# Side-chain edits in a minibinder for cellular retinoic acid-binding protein 1

The target was cellular retinoic acid-binding protein 1: MPNFAGNWKMRKSENFDELLKALGVNAMLRKVAVAAASNPQVEIRQDGDQFYIKTSTSVRTTEINFHIGEEFDEETVDGRKCKSLATWESENKIHCQQTLVDGDGPKTYWTRELNGDELTLTFGADDVVCTRVYVRE

The starting binder was: MPPKVTRKELLKLLLRLFSKELPGYSKEEVDFIVNNGTEEEIERALKRFGKPYEEALETVERILVF

A model of the two together, with the target as the first chain:
């Protein structure tokens, strides 16, 4: 059984600017995000299908608690409120579909896939996919 | 250790960028505030841009924790 639990730090990030553009983040804010060059730290706790994920930088911390198969409240990357539903896509990969609570916007999802000491996170917005690779500390 | 952005450094980036894109401050005023100001003084200068600043900060902080 794969175990996502641990402390993770980001090693690689691809296509984040294009993801933000697909989400409607204006060019000025994208420039600030790139210049800040944050490196989030991630703590995951797992008990079977129950997950706790804490992501933090020096300026903000987010926490989600969810059970596989049960809807939970979340925000998209750009701050829109959604209902998230995480399911096992495979033995080592979680797919989370997101549905906006209010209004219209790009269709979003995320995945978290475990391969040994690598955790691959994807964020999708319509046809645009951002990939981030974390390594266990 | 990878570099960490602090809130103060984020506010400095925002002040320089907003002042470059929007009227309100000269380059000399921005340089003085950024080089000599406390975090609170830098944020006070940014607050003069009003709601656009507040929305930008919230959005960037959310983006950066991603």

All structures, and all effects of edits on binding, were computed rather than measured.

## Helix 1 and the C-terminal segment

In the first trial, L13G in binder helix 1 made the modelled interaction weaker. The leucine had rested against A35 and A36 in a target helix, whereas glycine only grazed target V32. Removing the side chain probably cost hydrophobic contact, and glycine may also have loosened the helix. The starting design remained the current lead.

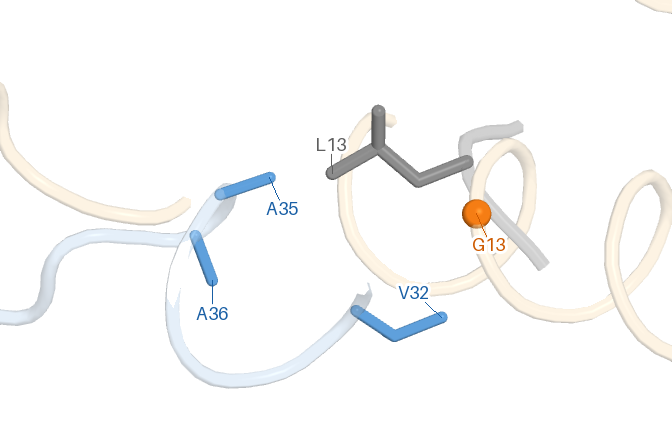
L13G is shown with the old side chain in gray, the new residue in orange, and target V32, A35 and A36 in blue. Here and below, any dashes link polar atoms that lie close in one sampled model; the discussion ignores those that don't recur across predictions.

The pair R62V and I63P, in helix 4, was strongly disfavored by the calculation. Binder R62 had formed a salt bridge with target E75, and I63 had lain against target F16, L20 and V25. The variant could not be placed reliably. A lost charge pair and a proline-distorted helix were both plausible causes, but the trial did not separate them.

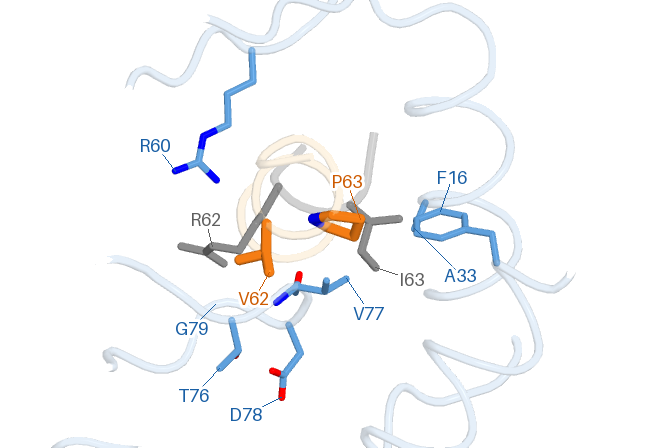
R62V and I63P appear with target residues including F16, A33, R60 and V77.

F66M, at the binder's C-terminus, was predicted to be harmless but offered no gain and was not kept. Methionine preserved the ring's contacts with target V77 and F123 and also touched F16, L19 and R132, while backbone hydrogen bonds to target R132 and Y134 disappeared. These changes may have offset each other.

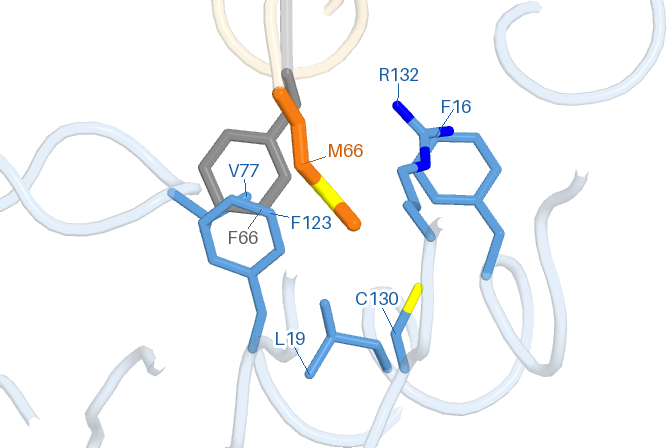
F66M is shown among target F16, L19, V77, F123, C130 and R132.

With L17D in helix 1, predicted binding was about the same, and the current lead stood. Leucine had touched target M28, K31 and V32. Aspartate gave up V32 but formed a salt bridge with K31, which perhaps compensated for its smaller nonpolar surface.

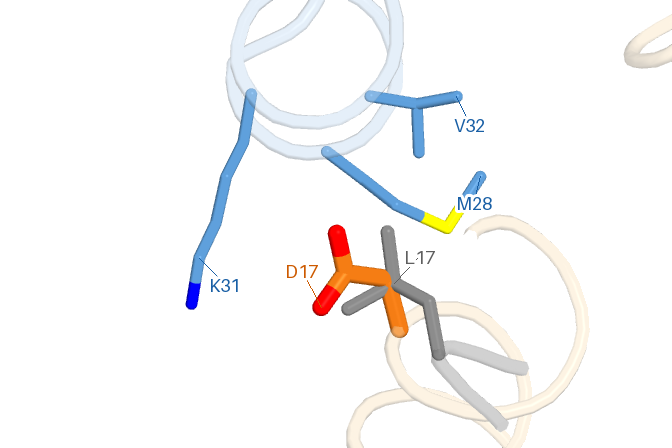
L17D is shown beside target M28, K31 and V32.

The helix 4 edit V65Y was computed to be unfavorable. Valine had fitted against the target's strands at T55, S56, R60, T61 and T62, of which tyrosine retained only R60. Binder L13 and L17 also lost contacts, suggesting that the bulky ring shifted the binder's position.

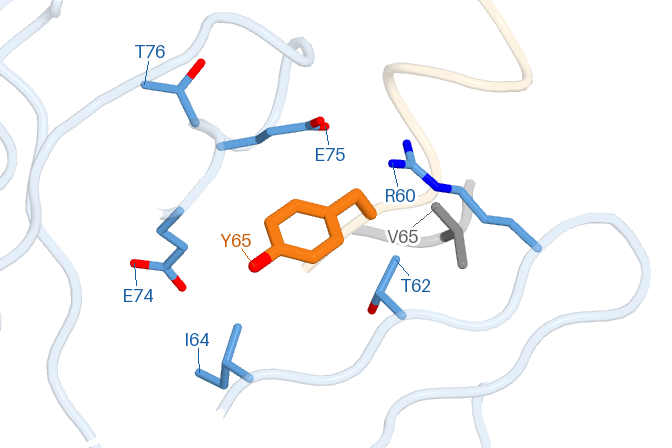
V65Y appears with target R60, T62, E75 and nearby residues, with the old binder laid onto the new pose.

Combining E21L in helix 1 with R62Y in helix 4 was predicted to be harmful. Leucine still touched target M28. Tyrosine lay against target R60, E75 and G79 but could not replace arginine's salt bridge to E75, and the bridge from binder E58 to target R60 also vanished. The lost charge pairs offered a likely explanation, although neither edit was tested alone.

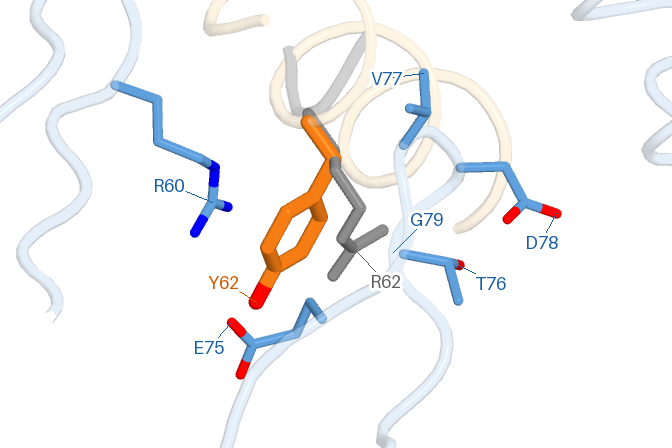
R62Y is shown with target R60 and the stretch from E75 to G79.

A variant carrying only I63D was predicted to bind far worse. No reliable placement emerged, so its contacts could not be read. Isoleucine had occupied a nonpolar patch formed by target F16, L20 and V25, where burying a carboxylate would probably carry a heavy cost in lost hydration.

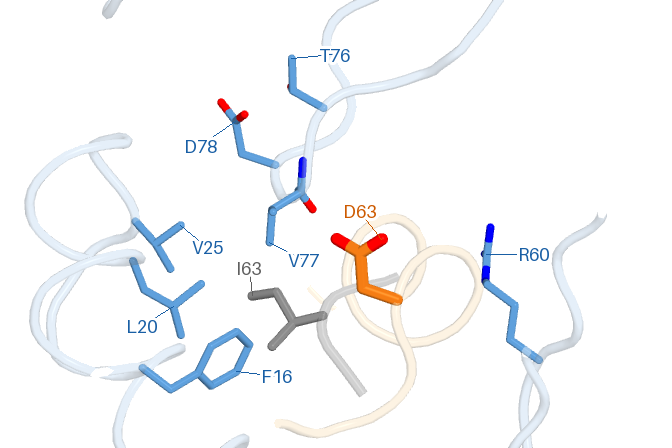
I63D is laid onto the earlier design's pose, near target residues including F16, L20 and V25.

## The two ends of the binder

Together, M1F and K4N in the N-terminal loop made the modelled interaction stronger. Neither original residue had made lasting contact with the target. The new phenylalanine lay across target M10, R11, K12 and N39, while asparagine hydrogen-bonded to the backbone of target N39 and touched T57. Binder P2 also engaged target A37 and N39. The pair appeared to anchor a loose end, and both edits entered the current lead.

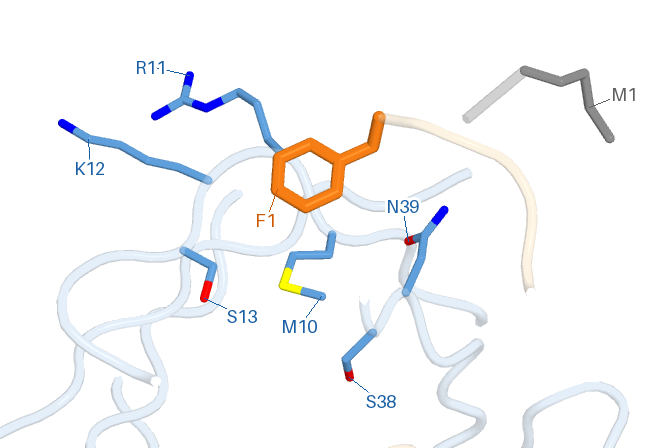
M1F appears with target M10 to S13, S38 and N39, with the old binder laid onto the new pose.

E58D in helix 4, combined with F66M, was computed to be favorable, and both were carried forward. The shorter acid preserved the salt bridge to target R60. Methionine left target T76 but added packing against F16, L19, C130 and R132, suggesting that a flexible chain suited this largely nonpolar pocket. Because F66M alone had been neutral earlier, the gain could have reflected E58D, the combination or the altered N-terminus.

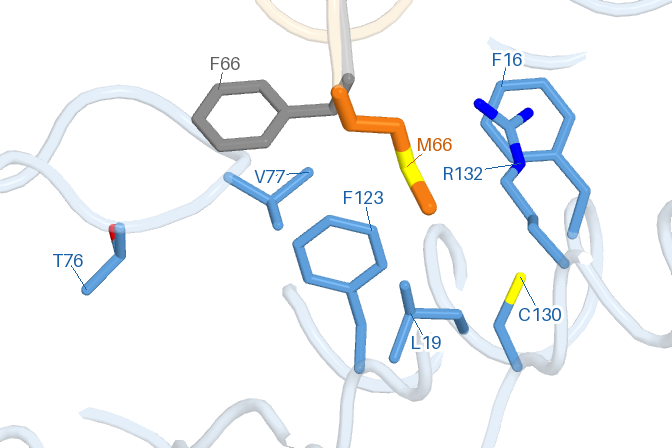
F66M is shown with target residues including F16, L19, T76, F123 and C130.

The calculation disfavored F1V. Where phenylalanine had covered target M10, R11 and K12, valine scarcely reached target K9, and binder P2 lost its contact with target A37. A broad side chain seemed better able to span this strand surface, so F1 stayed.

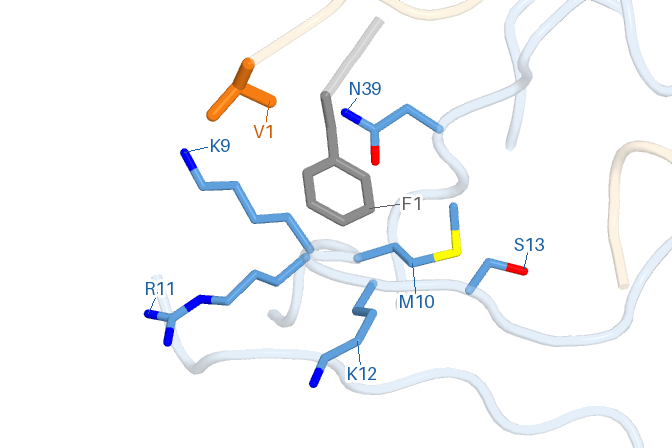
F1V is shown beside target K9 to S13 and N39.

## Helix 1 against the target's helical surface

L14F left the modelled interaction essentially unchanged and was not adopted. Both side chains met target V32, and the larger ring found no additional partner, which suggested that extra bulk was tolerated here without being useful.

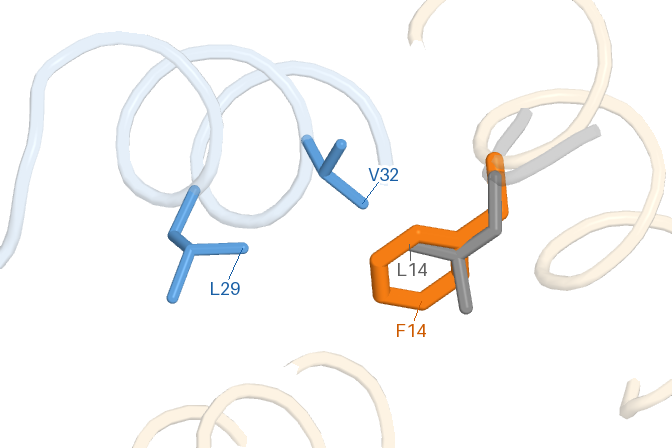
L14F appears with target L29 and V32.

F18M was predicted to be helpful and became part of the current lead. Target M28 was the sole partner before and after, so the contacts did not explain the gain. A flexible methionine may simply have fitted that surface more comfortably than a rigid ring.

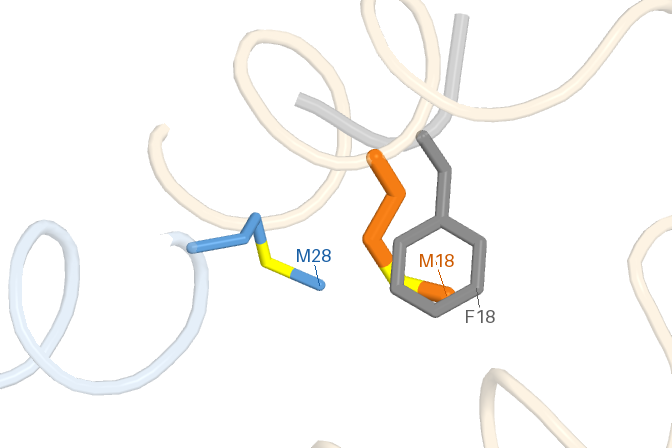
F18M is shown next to target M28.

With L17N, the design was predicted to bind better, and the edit was retained. Asparagine kept contact with target M28 and V32 but no longer touched K31. No new interaction accounted for the result, though a small, neutral polar group might have suited a partly exposed position.

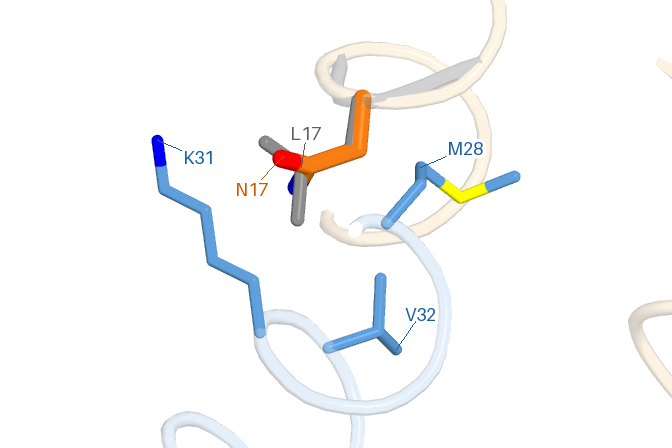
L17N appears with target M28, K31 and V32.

## Contacts across the target's strands, loops and helices

V65N in helix 4 was computed to be neutral, and valine was kept. Asparagine lost contact with target S56 but made hydrogen bonds to the backbones of target T55 and T57 and to the side chains of T57 and T62. These bonds may only have repaid the cost of removing an amide from water.

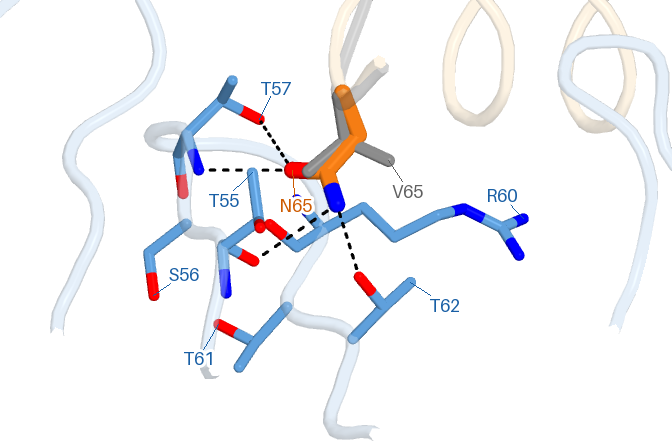
V65N is shown against target T55 to T57 and R60 to T62.

Shortening a helix 1 acid through E21D made little difference to predicted binding, and the current lead was unchanged. Glutamate had leaned on target M28, which aspartate only brushed. That contact therefore seemed to contribute little.

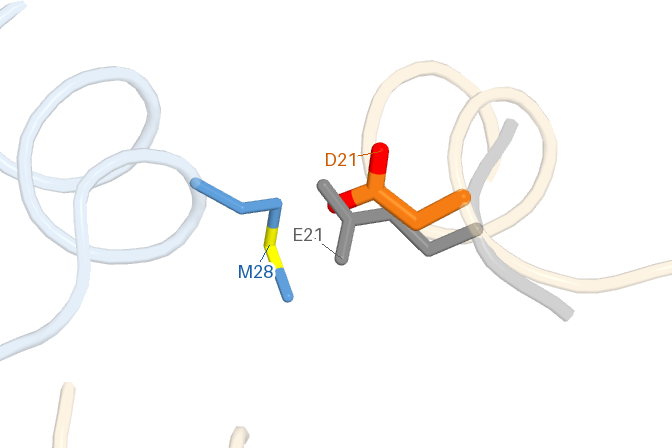
E21D is shown beside target M28.

When V5A in the N-terminal loop was paired with L10F in helix 1, the modelled interaction became much weaker. Alanine kept valine's contacts with target A36 and S58 and added a backbone hydrogen bond to A36, while phenylalanine reached target V32 as well as V59. Farther away, binder V65 lost target T55 and S56 and gained T62. The changed side-chain volumes may have disturbed the fit, but the contacts did not explain so large a loss or assign it to either edit.

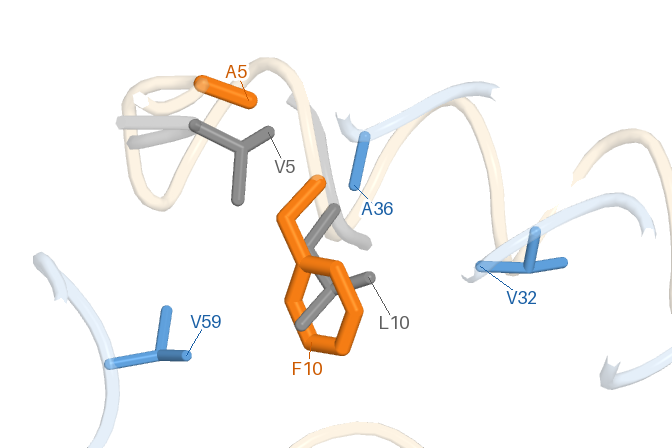
V5A and L10F appear with target V32, A36 and V59.

L14Q in helix 1 with V65L in helix 4 was predicted to be very harmful. Glutamine still met target V32, and leucine kept all of valine's partners while adding target T62. The backbone hydrogen bond of binder M66 moved from target R132 to Y134. A polar group against the target's valine, crowding at its strands, or both could have been responsible.

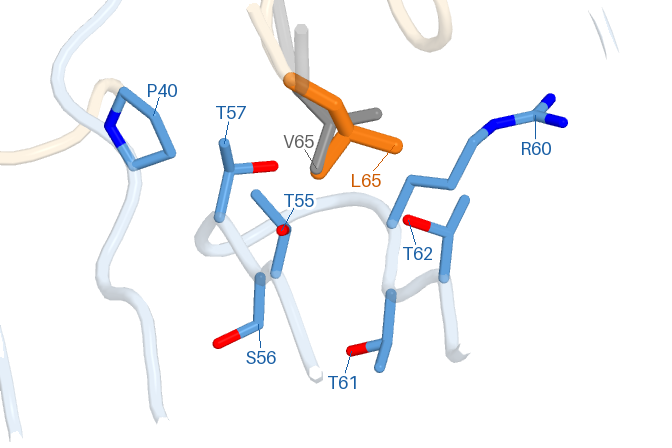
V65L is shown among target P40, T55 to T57 and R60 to T62.

R7V in helix 1 and E61D in helix 4 were jointly computed to be unfavorable. Valine, like arginine, touched target V59. Aspartate remained against target V59 and R60 but lost the salt bridge to R60, suggesting that glutamate's reach mattered, although a cost from R7V could not be excluded.

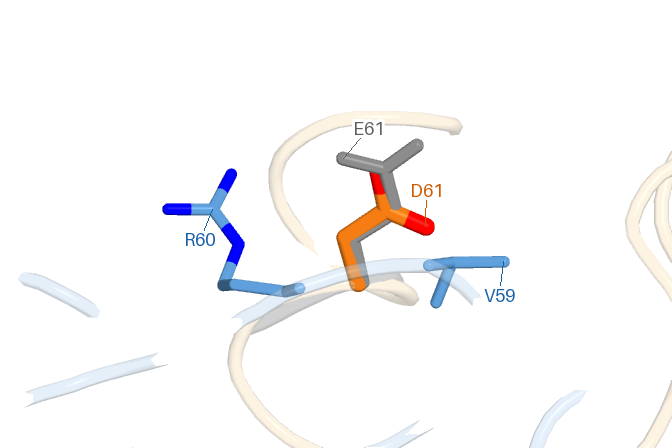
E61D appears with target V59 and R60.

The helix 1 pair N17D and E21I was disfavored by the calculation. Aspartate kept asparagine's contacts with target M28 and V32, without the bridge to target K31 seen with L17D, and isoleucine hardly reached M28. An unpaired charge beside nonpolar residues may have been costly, but its effect was not isolated.

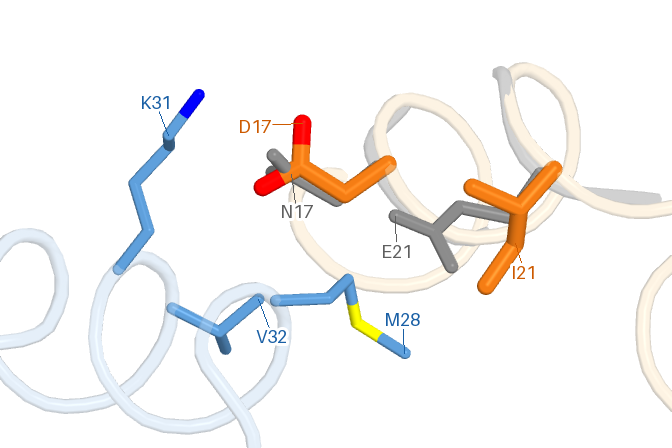
N17D and E21I are shown with target M28, K31 and V32.

## The interface as a whole

The best design carried M1F, K4N, L17N, F18M, E58D and F66M. It was predicted to bind far better than the start, with a confidently modelled interface, and its sequence was: FPPNVTRKELLKLLLRNMSKELPGYSKEEVDFIVNNGTEEEIERALKRFGKPYEEALDTVERILVM

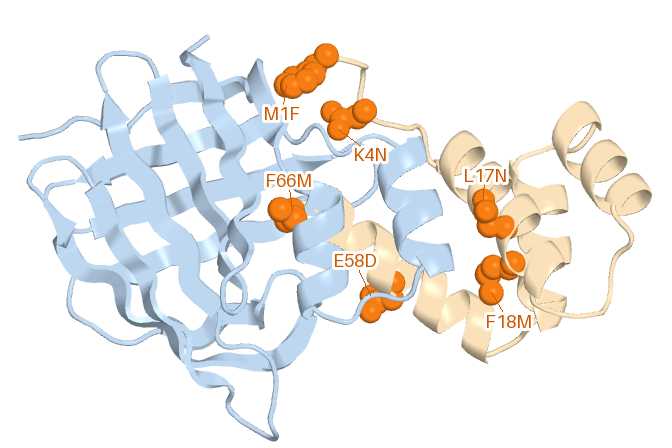
The final complex is shown with the target in pale blue, the binder in pale orange, and side chains that differ from the start as orange spheres.

At the binder's C-terminal end, the predictions favored hydrophobic residues at positions 63 and 66, facing target F16, L19, L20, V77 and F123. Binder position 65 suited a compact side chain, either valine or asparagine, against the target's strands. Nearby, the preferred designs kept salt bridges from binder D58 and E61 to target R60, and from binder R62 to target E75.

At the other end, the calculation favored an aromatic binder residue 1 across target M10 to K12, accompanied by asparagine at position 4. Along the target helix from M28 to A36, it favored nonpolar residues at binder positions 13, 14 and 18, with methionine preferred at 18, and a neutral amide at 17.

The single edits to avoid, according to the predictions, were aspartate at binder position 63, tyrosine at 65, glycine at 13 and valine at 1. Proline in helix 4, broken salt bridges, V5A with L10F, L14Q with V65L, and N17D with E21I were also disfavored, though only in paired edits whose individual effects remained unresolved.